Biochemist: The target is antibiotic biosynthesis monooxygenase from Rhodobacterales.

Target sequence: MKYDADPASIVCLSGELLCSCTDDVAVIKDSLPEHIRLTLDEPGCLSFKVWQTDDALVWRVEESFISSLAFSHHLQRTRASAWWAATEAIPRNYRITGLETSE

Starting binder: QSKIQKKLKKFYEEFAKELGLDEKLKYVFFDEENKILKVKFGNQTYSVPLSGVSEDDEKLLKKLAKILKIIILAQ

Structure prediction before any mutation:
Amino acid sequence: MKYDADPASIVCLSGELLCSCTDDVAVIKDSLPEHIRLTLDEPGCLSFKVWQTDDALVWRVEESFISSLAFSHHLQRTRASAWWAATEAIPRNYRITGLETSE
Amino acid sequence: QSKIQKKLKKFYEEFAKELGLDEKLKYVFFDEENKILKVKFGNQTYSVPLSGVSEDDEKLLKKLAKILKIIILAQ
């Protein structure tokens, strides 16, 4: 192991993307593989999972990052990505833990 | 609205306006009973639960402002 993650600095995000129609689902399926690949290549990404639930319109998201800095870089890269351009209109409800300890 | 919510509102409105993000920031709300900061930016809703929340309003506001800065600057 090259690093020991400090548990107090880990940022976790979980939540859902809420498609309104099957076109939204198709856009996610087309855009998600590259978004996953690029996210897993980010320094400080500890885990990144996005999957379709048994409700075809609902996608789960579970992510973790070594620090709030790594999390911030991920959000900035995401906002500039083809993934965001294709999917930003799809509503997202996220819960984030670990931000209060990033002084 | 509570005193905490009013002070938080002044902070985030000024900060988001300085960054040109005030139209995307739909709401910021601190649920004092459940200790959850809720933020909506465009189509994204963020819920940030706080653990070990201090009874000291000044320390709580500092934590909330710091979290908001992280979320806002990442937009």
């Amino acid at each position: 192991m090259k690093y020991d993650a400090d548990p107090a600095s880990i940022v976790c995000l979980s939540g859902e993307l809420l498609c309104s129609c099957t076109d939204d689902v198709a856009v996610i399926k087309d855009s998600l593989p590259e978004h996953i690949r690029l996210t897993l290549d980010e320094p400080g990404c500890l885990s990144f999972k996005v999957w379709q639930t048994d409700d075809a319109l609902v996608w789960r998201v579970e992510e973790s990052f070594i620090s709030s800095l790594a999390f911030s870089h991920h959000l900035q890269r995401t906002r500039a990505s083809a993934w965001w351009a294709a999917t930003e209109a799809i509503p997202r409800n996220y819960r984030i833990t670990g931000l209060e300890t990033s002084e | 609205q509570s005193k905490i919510q009013k002070k938080l509102k002044k902070f985030y409105e000024e900060f988001a306006k300085e960054l040109g993000l005030d139209e995307k920031l739909k709401y910021v709300f601190f649920d004092e009973e459940n200790k959850i900061l809720k933020v909506k930016f465009g189509n994204q809703t963020y819920s940030v639960p706080l653990s070990g929340v201090s009874e000291d309003d000044e320390k709580l506001l500092k934590k909330l402002a710091k979290i908001l800065k992280i979320i806002i600057l990442a937009q």

Every structure and change in binding discussed here is a prediction rather than a measurement.

What happens when the binder takes serine 47 to alanine, proline 49 to glutamate and leucine 50 to lysine?

Structural biologist: Predicted affinity is about the same. Binder Ala47 keeps the backbone hydrogen bonds to target Tyr94 and Ile96. Glu49 gains one to target Ile96 but loses proline's contact with Arg95, and binder Ser51 lets go of target Glu100. Only improvements carry forward, so the start remains the running best.

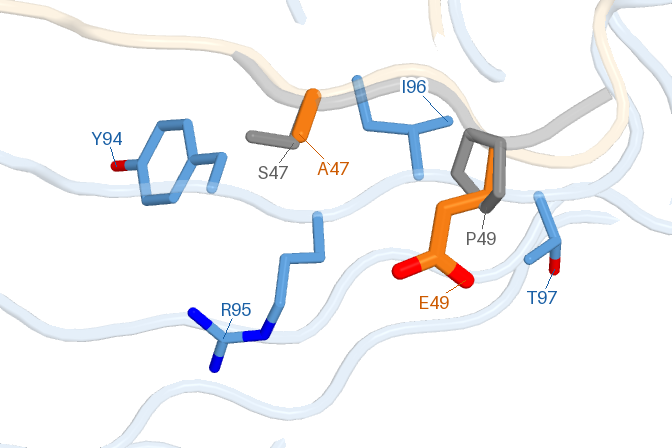
Serine 47 to alanine and proline 49 to glutamate, with old side chains gray, new ones orange and target Tyr94 through Thr97 blue. In every panel, a dashed line is a polar contact in that particular model; the text follows the consensus of the predictions, so the two can differ.

Biochemist: What about lysine 66 to asparagine?

Structural biologist: It makes little difference in silico. The lysine's hydrogen bond to target Ser102 and contact with Glu103 disappear, which suggests that holding the target's tail contributes little.

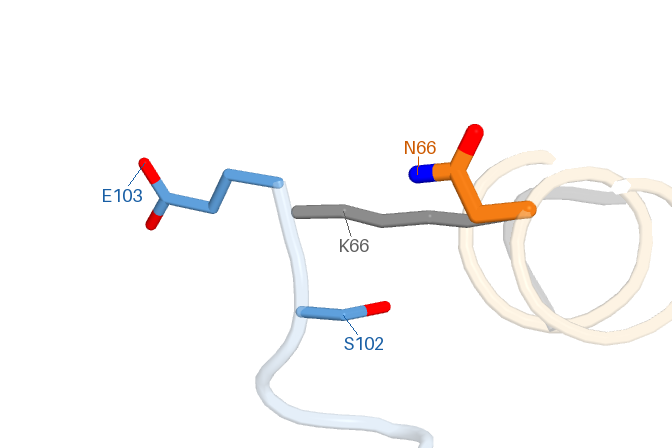
Lysine 66 to asparagine, beside target Ser102 and Glu103.

Biochemist: And asparagine 43 to phenylalanine, valine 48 to alanine and proline 49 to alanine?

Structural biologist: Predicted affinity holds level. Binder Phe43 gives up hydrogen bonds to target Glu88 and Ala89 but keeps its backbone pairing with Arg92. Ala49 trades contact with target Arg95 and Thr97 for a backbone bond to Ile96, so gains and losses may cancel.

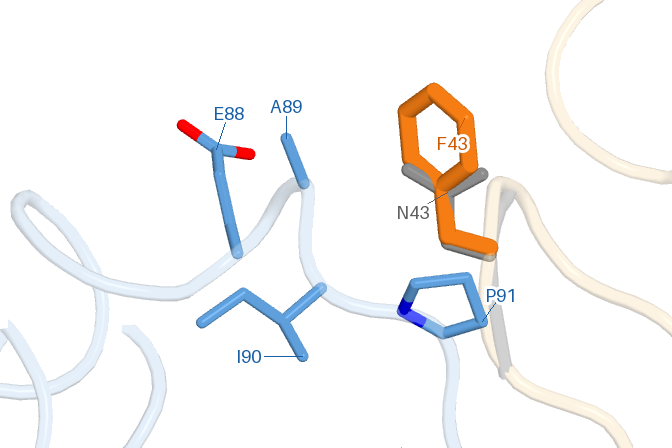
Asparagine 43 to phenylalanine, beside target Glu88 through Pro91.

Biochemist: How about asparagine 43 to lysine, proline 49 to tryptophan and isoleucine 70 to asparagine?

Structural biologist: This step is predicted to destabilize the complex greatly. Binder Lys43 loses the side-chain hydrogen bonds to the target's loop, while Trp49 still lies against target Arg95 and Thr97. Asn70 abandons the hydrophobic contact with target Leu99, a plausible cost, though the edits cannot be separated.

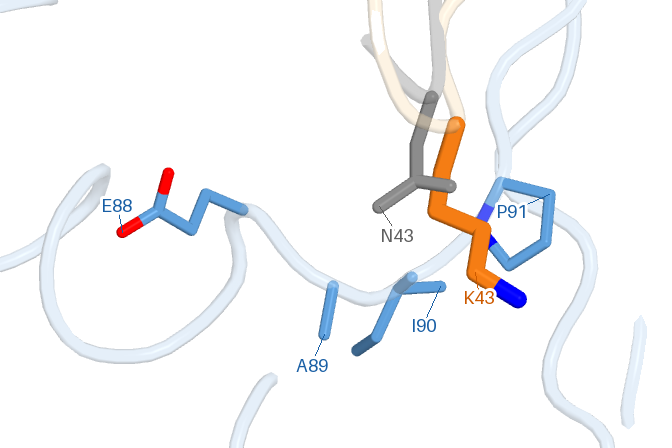
Asparagine 43 to lysine, beside target Glu88 through Pro91.

Biochemist: What does proline 49 to valine do alone?

Structural biologist: Predicted affinity increases, and this becomes the running best. Binder Val49 retains contact with target Arg95 and Thr97 and adds a backbone hydrogen bond to Ile96, against which binder Val48 now settles. Proline lacks the amide hydrogen used in strand pairing. Glutamate, alanine and tryptophan also make that bond in steps that bring no gain, so valine's branched, strand-favoring shape may matter too.

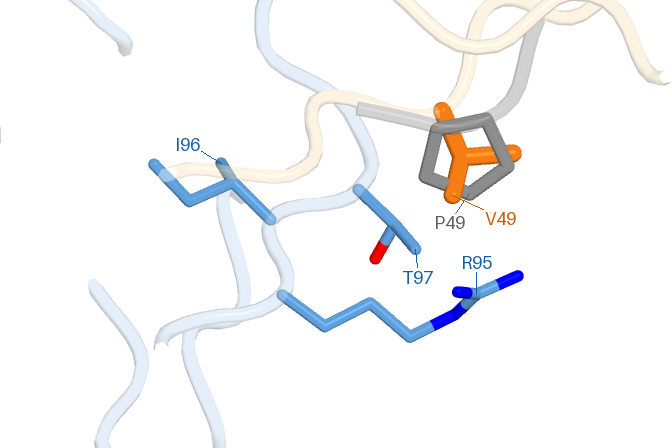
Proline 49 to valine, beside target Arg95, Ile96 and Thr97.

Biochemist: With Val49 in place, what about tyrosine 46 to leucine, isoleucine 67 to threonine and alanine 74 to isoleucine?

Structural biologist: That underperforms in silico. Binder Leu46 still meets target Tyr94, and Ile74 still meets target Leu75. The smaller, more polar Thr67 only grazes target Leu99 and loses Glu100, which may loosen the binder helix's hold.

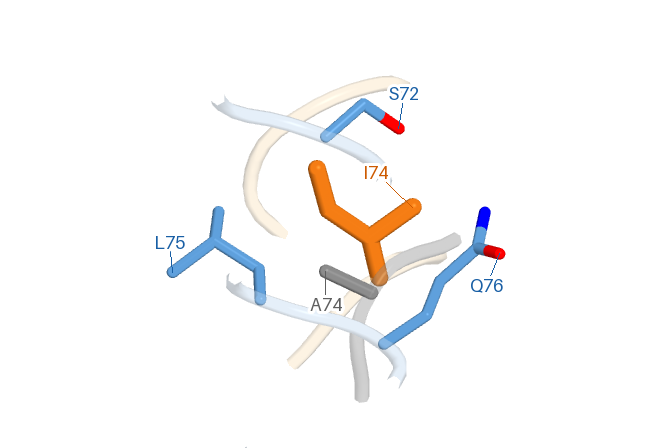
Alanine 74 to isoleucine, beside target Ser72, Leu75 and Gln76.

Biochemist: And valine 48 to arginine, valine 49 to glutamate and lysine 66 to tyrosine?

Structural biologist: Predicted affinity decreases sharply. The binder cannot be placed reliably, so its new contacts are unknown. Its Val48 normally sits against target Ile96 and Leu99, probably a poor home for a long, charged arginine.

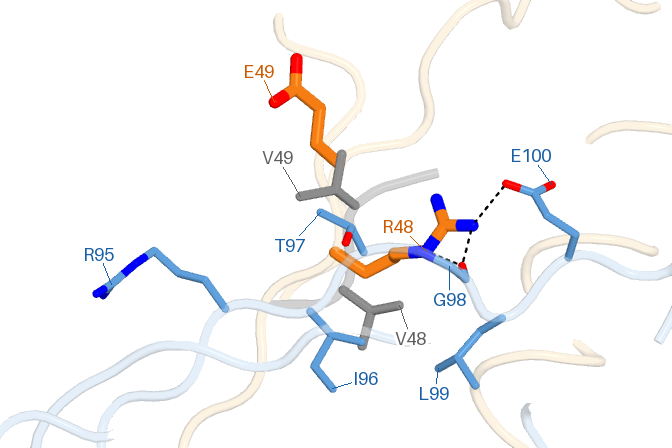
Valine 48 to arginine and valine 49 to glutamate, with target Arg95 through Glu100.

Biochemist: What comes of glutamine 44 to glutamate, serine 47 to aspartate and alanine 74 to asparagine?

Structural biologist: The design matches the running best in silico. Binder Glu44 gains a salt bridge to target Arg79, Asp47 preserves the backbone pairing, and Asn74 shifts from target Leu75 to Gln76. The new charge pairing brings no evident net benefit.

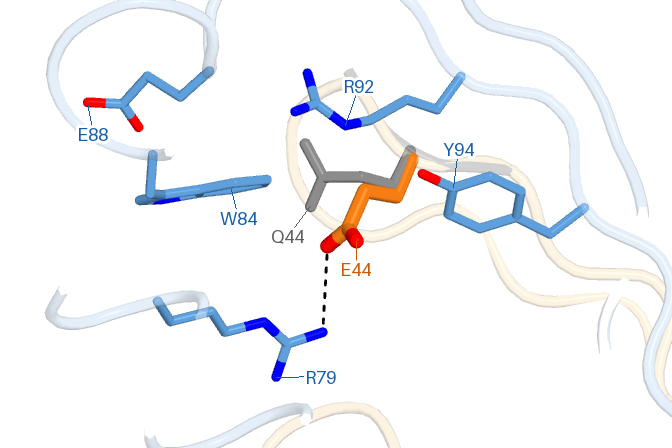
Glutamine 44 to glutamate, near target Arg79, Trp84 and Arg92.

Biochemist: How does valine 48 to tyrosine fare?

Structural biologist: It is predicted to destabilize the complex severely. The tyrosine makes new hydrogen bonds to target Gly98, Leu99 and Glu100, but binder Val49 loses contact with target Arg95 and Thr97, and binder Ile67 with target Glu100. The ring probably needs more room than the site offers, making its own contacts at its neighbors' expense.

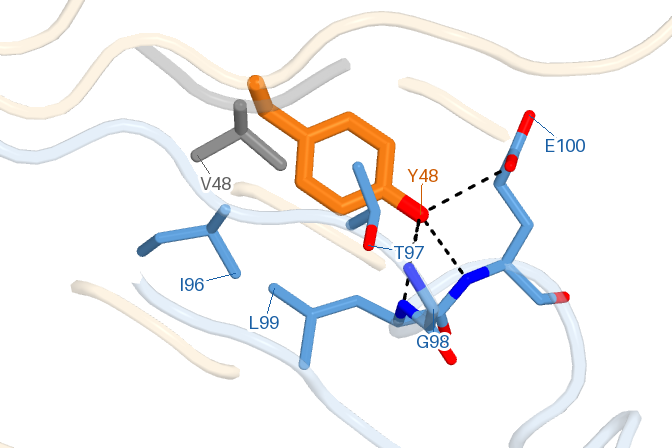
Valine 48 to tyrosine, beside target Ile96 through Glu100.

Biochemist: What about tyrosine 46 to glutamate, isoleucine 67 to methionine and glutamine 75 to tyrosine?

Structural biologist: Predicted affinity decreases. Binder Glu46 and Tyr75 both engage target Arg79, and Met67 keeps the isoleucine's partners. However, position 46 no longer rests against target Tyr94, and a salt bridge may be a poor substitute for that aromatic contact.

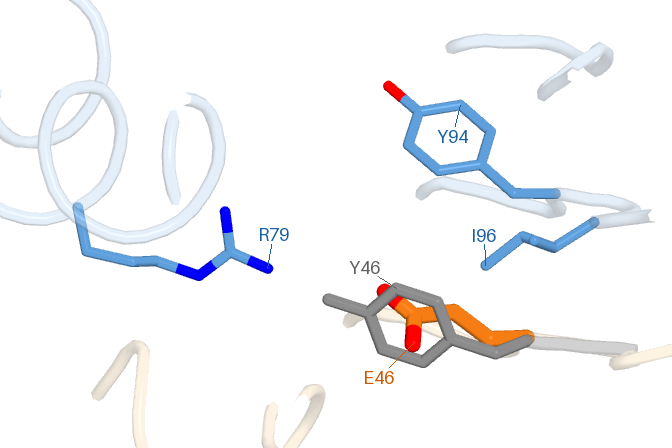
Tyrosine 46 to glutamate, near target Arg79, Tyr94 and Ile96.

Biochemist: And glutamine 44 to glutamate by itself?

Structural biologist: The complex is predicted to be about as stable as before. Binder Glu44 stays against target Trp84 and Arg92 and again pairs with Arg79. The cost of stripping water from the charges may offset their attraction.

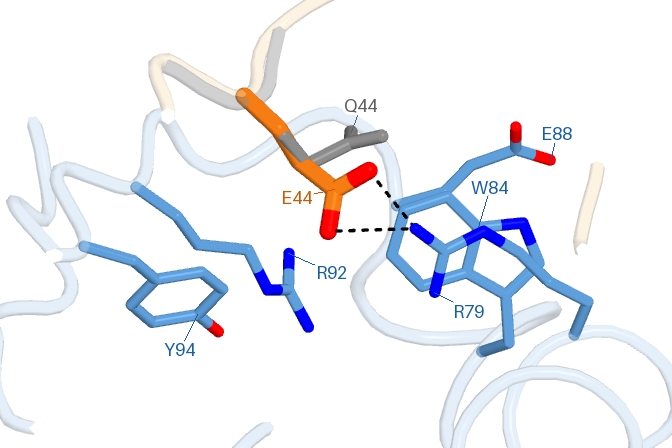
Glutamine 44 to glutamate, near target Arg79, Trp84 and Arg92.

Biochemist: What does glutamate 55 to lysine do?

Structural biologist: It leaves predicted affinity essentially unchanged. Neither side chain makes lasting contact with the target from this binder loop, although binder Ile67 slips off target Leu99.

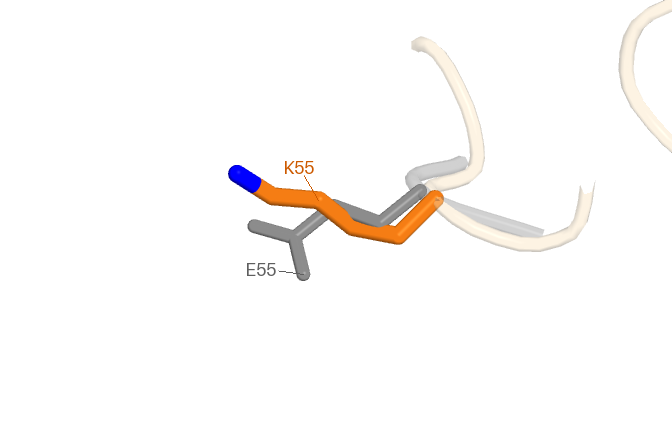
Glutamate 55 to lysine, with no target residue close enough to draw.

Biochemist: How about isoleucine 4 to leucine, leucine 21 to isoleucine and glutamine 75 to arginine?

Structural biologist: The step is neutral in silico. Binder positions 4 and 21 have no steady target partner, and Arg75, like the glutamine, only brushes target Arg79.

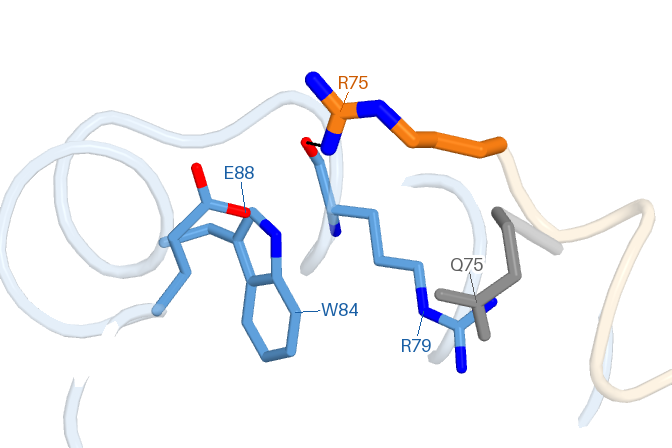
Glutamine 75 to arginine, near target Arg79, Trp84 and Glu88.

Biochemist: And isoleucine 67 to glutamate, leucine 73 to histidine and alanine 74 to serine?

Structural biologist: This underperforms badly in silico, and no dependable arrangement of the complex emerges. In the running best, binder Ile67 and Ala74 cover target Leu99 and Leu75. Making that helix face polar plausibly removes its hydrophobic grip, but no single edit can be blamed.

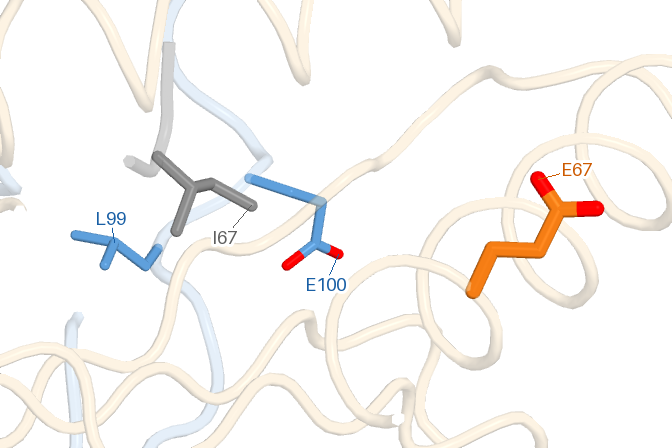
Isoleucine 67 to glutamate, laid onto the earlier design's pose beside target Leu99 and Glu100.

Biochemist: What about isoleucine 4 to leucine alone?

Structural biologist: Predicted affinity stays where it is. This conservative swap in the binder's first helix neither makes nor breaks a target contact.

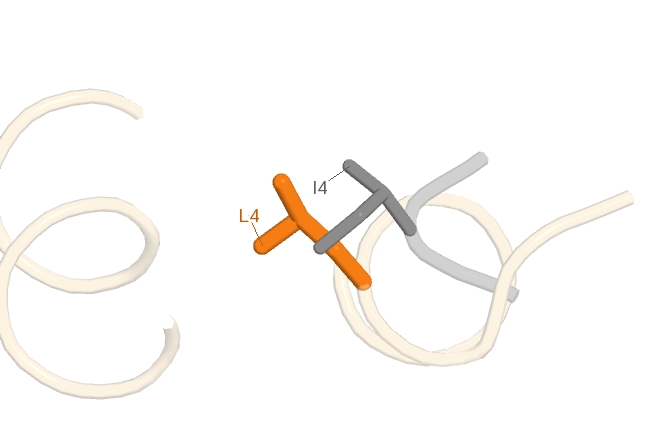
Isoleucine 4 to leucine, with no target residue close enough to draw.

Biochemist: What follows from glutamine 44 to glutamate, serine 47 to tryptophan and isoleucine 70 to leucine?

Structural biologist: A large decrease in predicted affinity, with the binder's placement too uncertain to read contacts from. Glu44 is tolerated alone, so suspicion falls on the bulky tryptophan in the pairing strand, the reshaped side chain that normally meets target Leu99, or the combination.

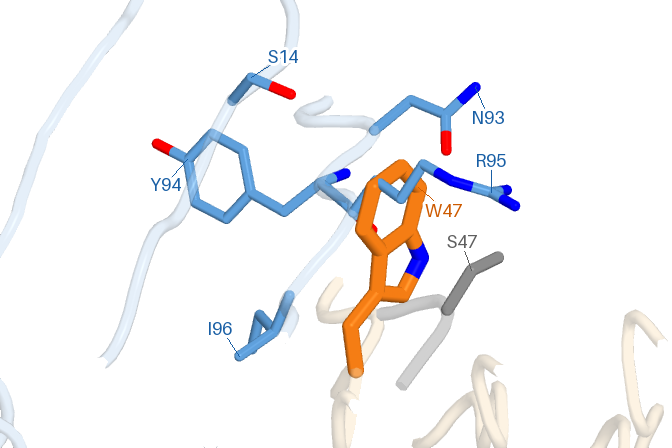
Serine 47 to tryptophan, laid onto the earlier design's pose near target Ser14 and Asn93 through Ile96.

Biochemist: And tyrosine 46 to phenylalanine, serine 47 to aspartate and glycine 52 to asparagine?

Structural biologist: Together they are predicted to stabilize the complex, and all three join the running best. Binder Phe46 keeps the contact with target Tyr94, Asp47 keeps the backbone bonds, and Asn52 just reaches target Glu100. Such similar contacts do not explain the gain, and none of these edits appears alone.

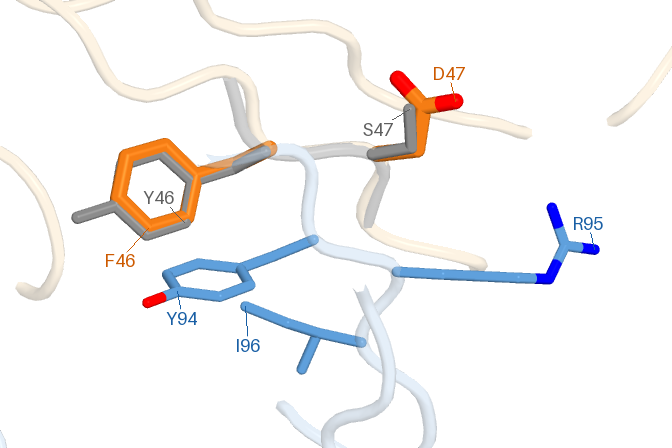
Serine 47 to aspartate and tyrosine 46 to phenylalanine, beside target Tyr94, Arg95 and Ile96.

Biochemist: From there, what about asparagine 43 to glutamine, phenylalanine 46 to lysine and lysine 66 to arginine?

Structural biologist: Predicted affinity decreases steeply. Binder Gln43 loses the hydrogen bond to target Ala89, while Arg66 retains a salt bridge to target Glu103. Lys46 puts a charged side chain against target Tyr94 and Ile96, a largely nonpolar patch that probably prefers the ring, though the other edits may contribute.

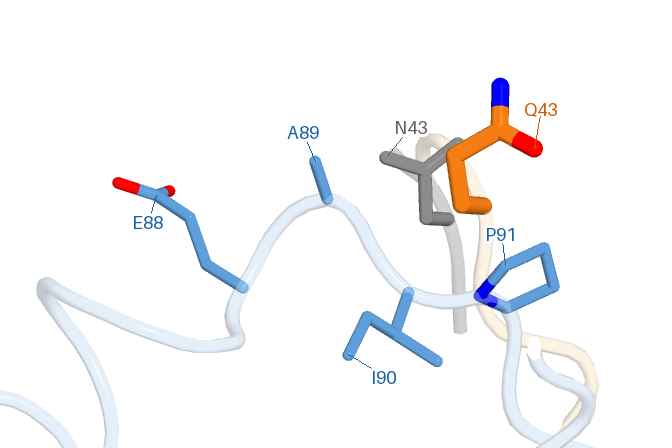
Asparagine 43 to glutamine, beside target Glu88 through Pro91.

Biochemist: How does isoleucine 4 to leucine fare in this background?

Structural biologist: It ties with the running best in silico and is not kept. Binder position 4 again has no lasting contact with the target.

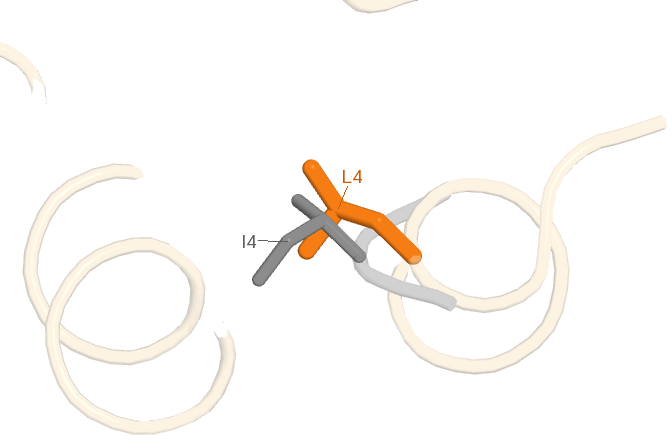
Isoleucine 4 to leucine, with no target residue close enough to draw.

Biochemist: Which design is best overall?

Structural biologist: The one carrying tyrosine 46 to phenylalanine, serine 47 to aspartate, proline 49 to valine and glycine 52 to asparagine. It outperforms the start in silico, with a confidently predicted interface.

Its sequence: QSKIQKKLKKFYEEFAKELGLDEKLKYVFFDEENKILKVKFGNQTFDVVLSNVSEDDEKLLKKLAKILKIIILAQ

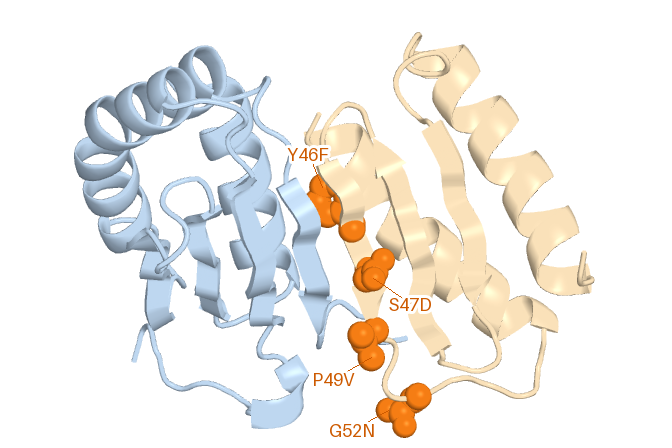
The whole final complex, with the target pale blue, the binder pale orange and side chains that differ from the start as orange spheres.

Biochemist: So what does this target want from a binder?

Structural biologist: The predictions favor a strand whose backbone pairs with target Arg92, Tyr94 and Ile96 through binder positions 43, 45, 47 and 49. Single edits give the clearest lessons: valine beats proline at 49, beside target Arg95 and Thr97, and compact valine far surpasses tyrosine at 48, against target Ile96 and Leu99.

Combined edits suggest, less firmly, an aromatic ring at binder position 46 against target Tyr94, and hydrophobic side chains at binder positions 67 and 70 around target Leu99. Binder Asp47 and Asn52 belong to the best design, but their separate worth is unknown.

The predictions argue against bulk at binder position 48 and, more tentatively, against charge at 46 or 48, tryptophan at 47 and polar residues at 67 or 70. Added salt bridges to target Arg79 bring no predicted gain in these steps, so preserving the paired strand and its nonpolar contacts appears to matter more.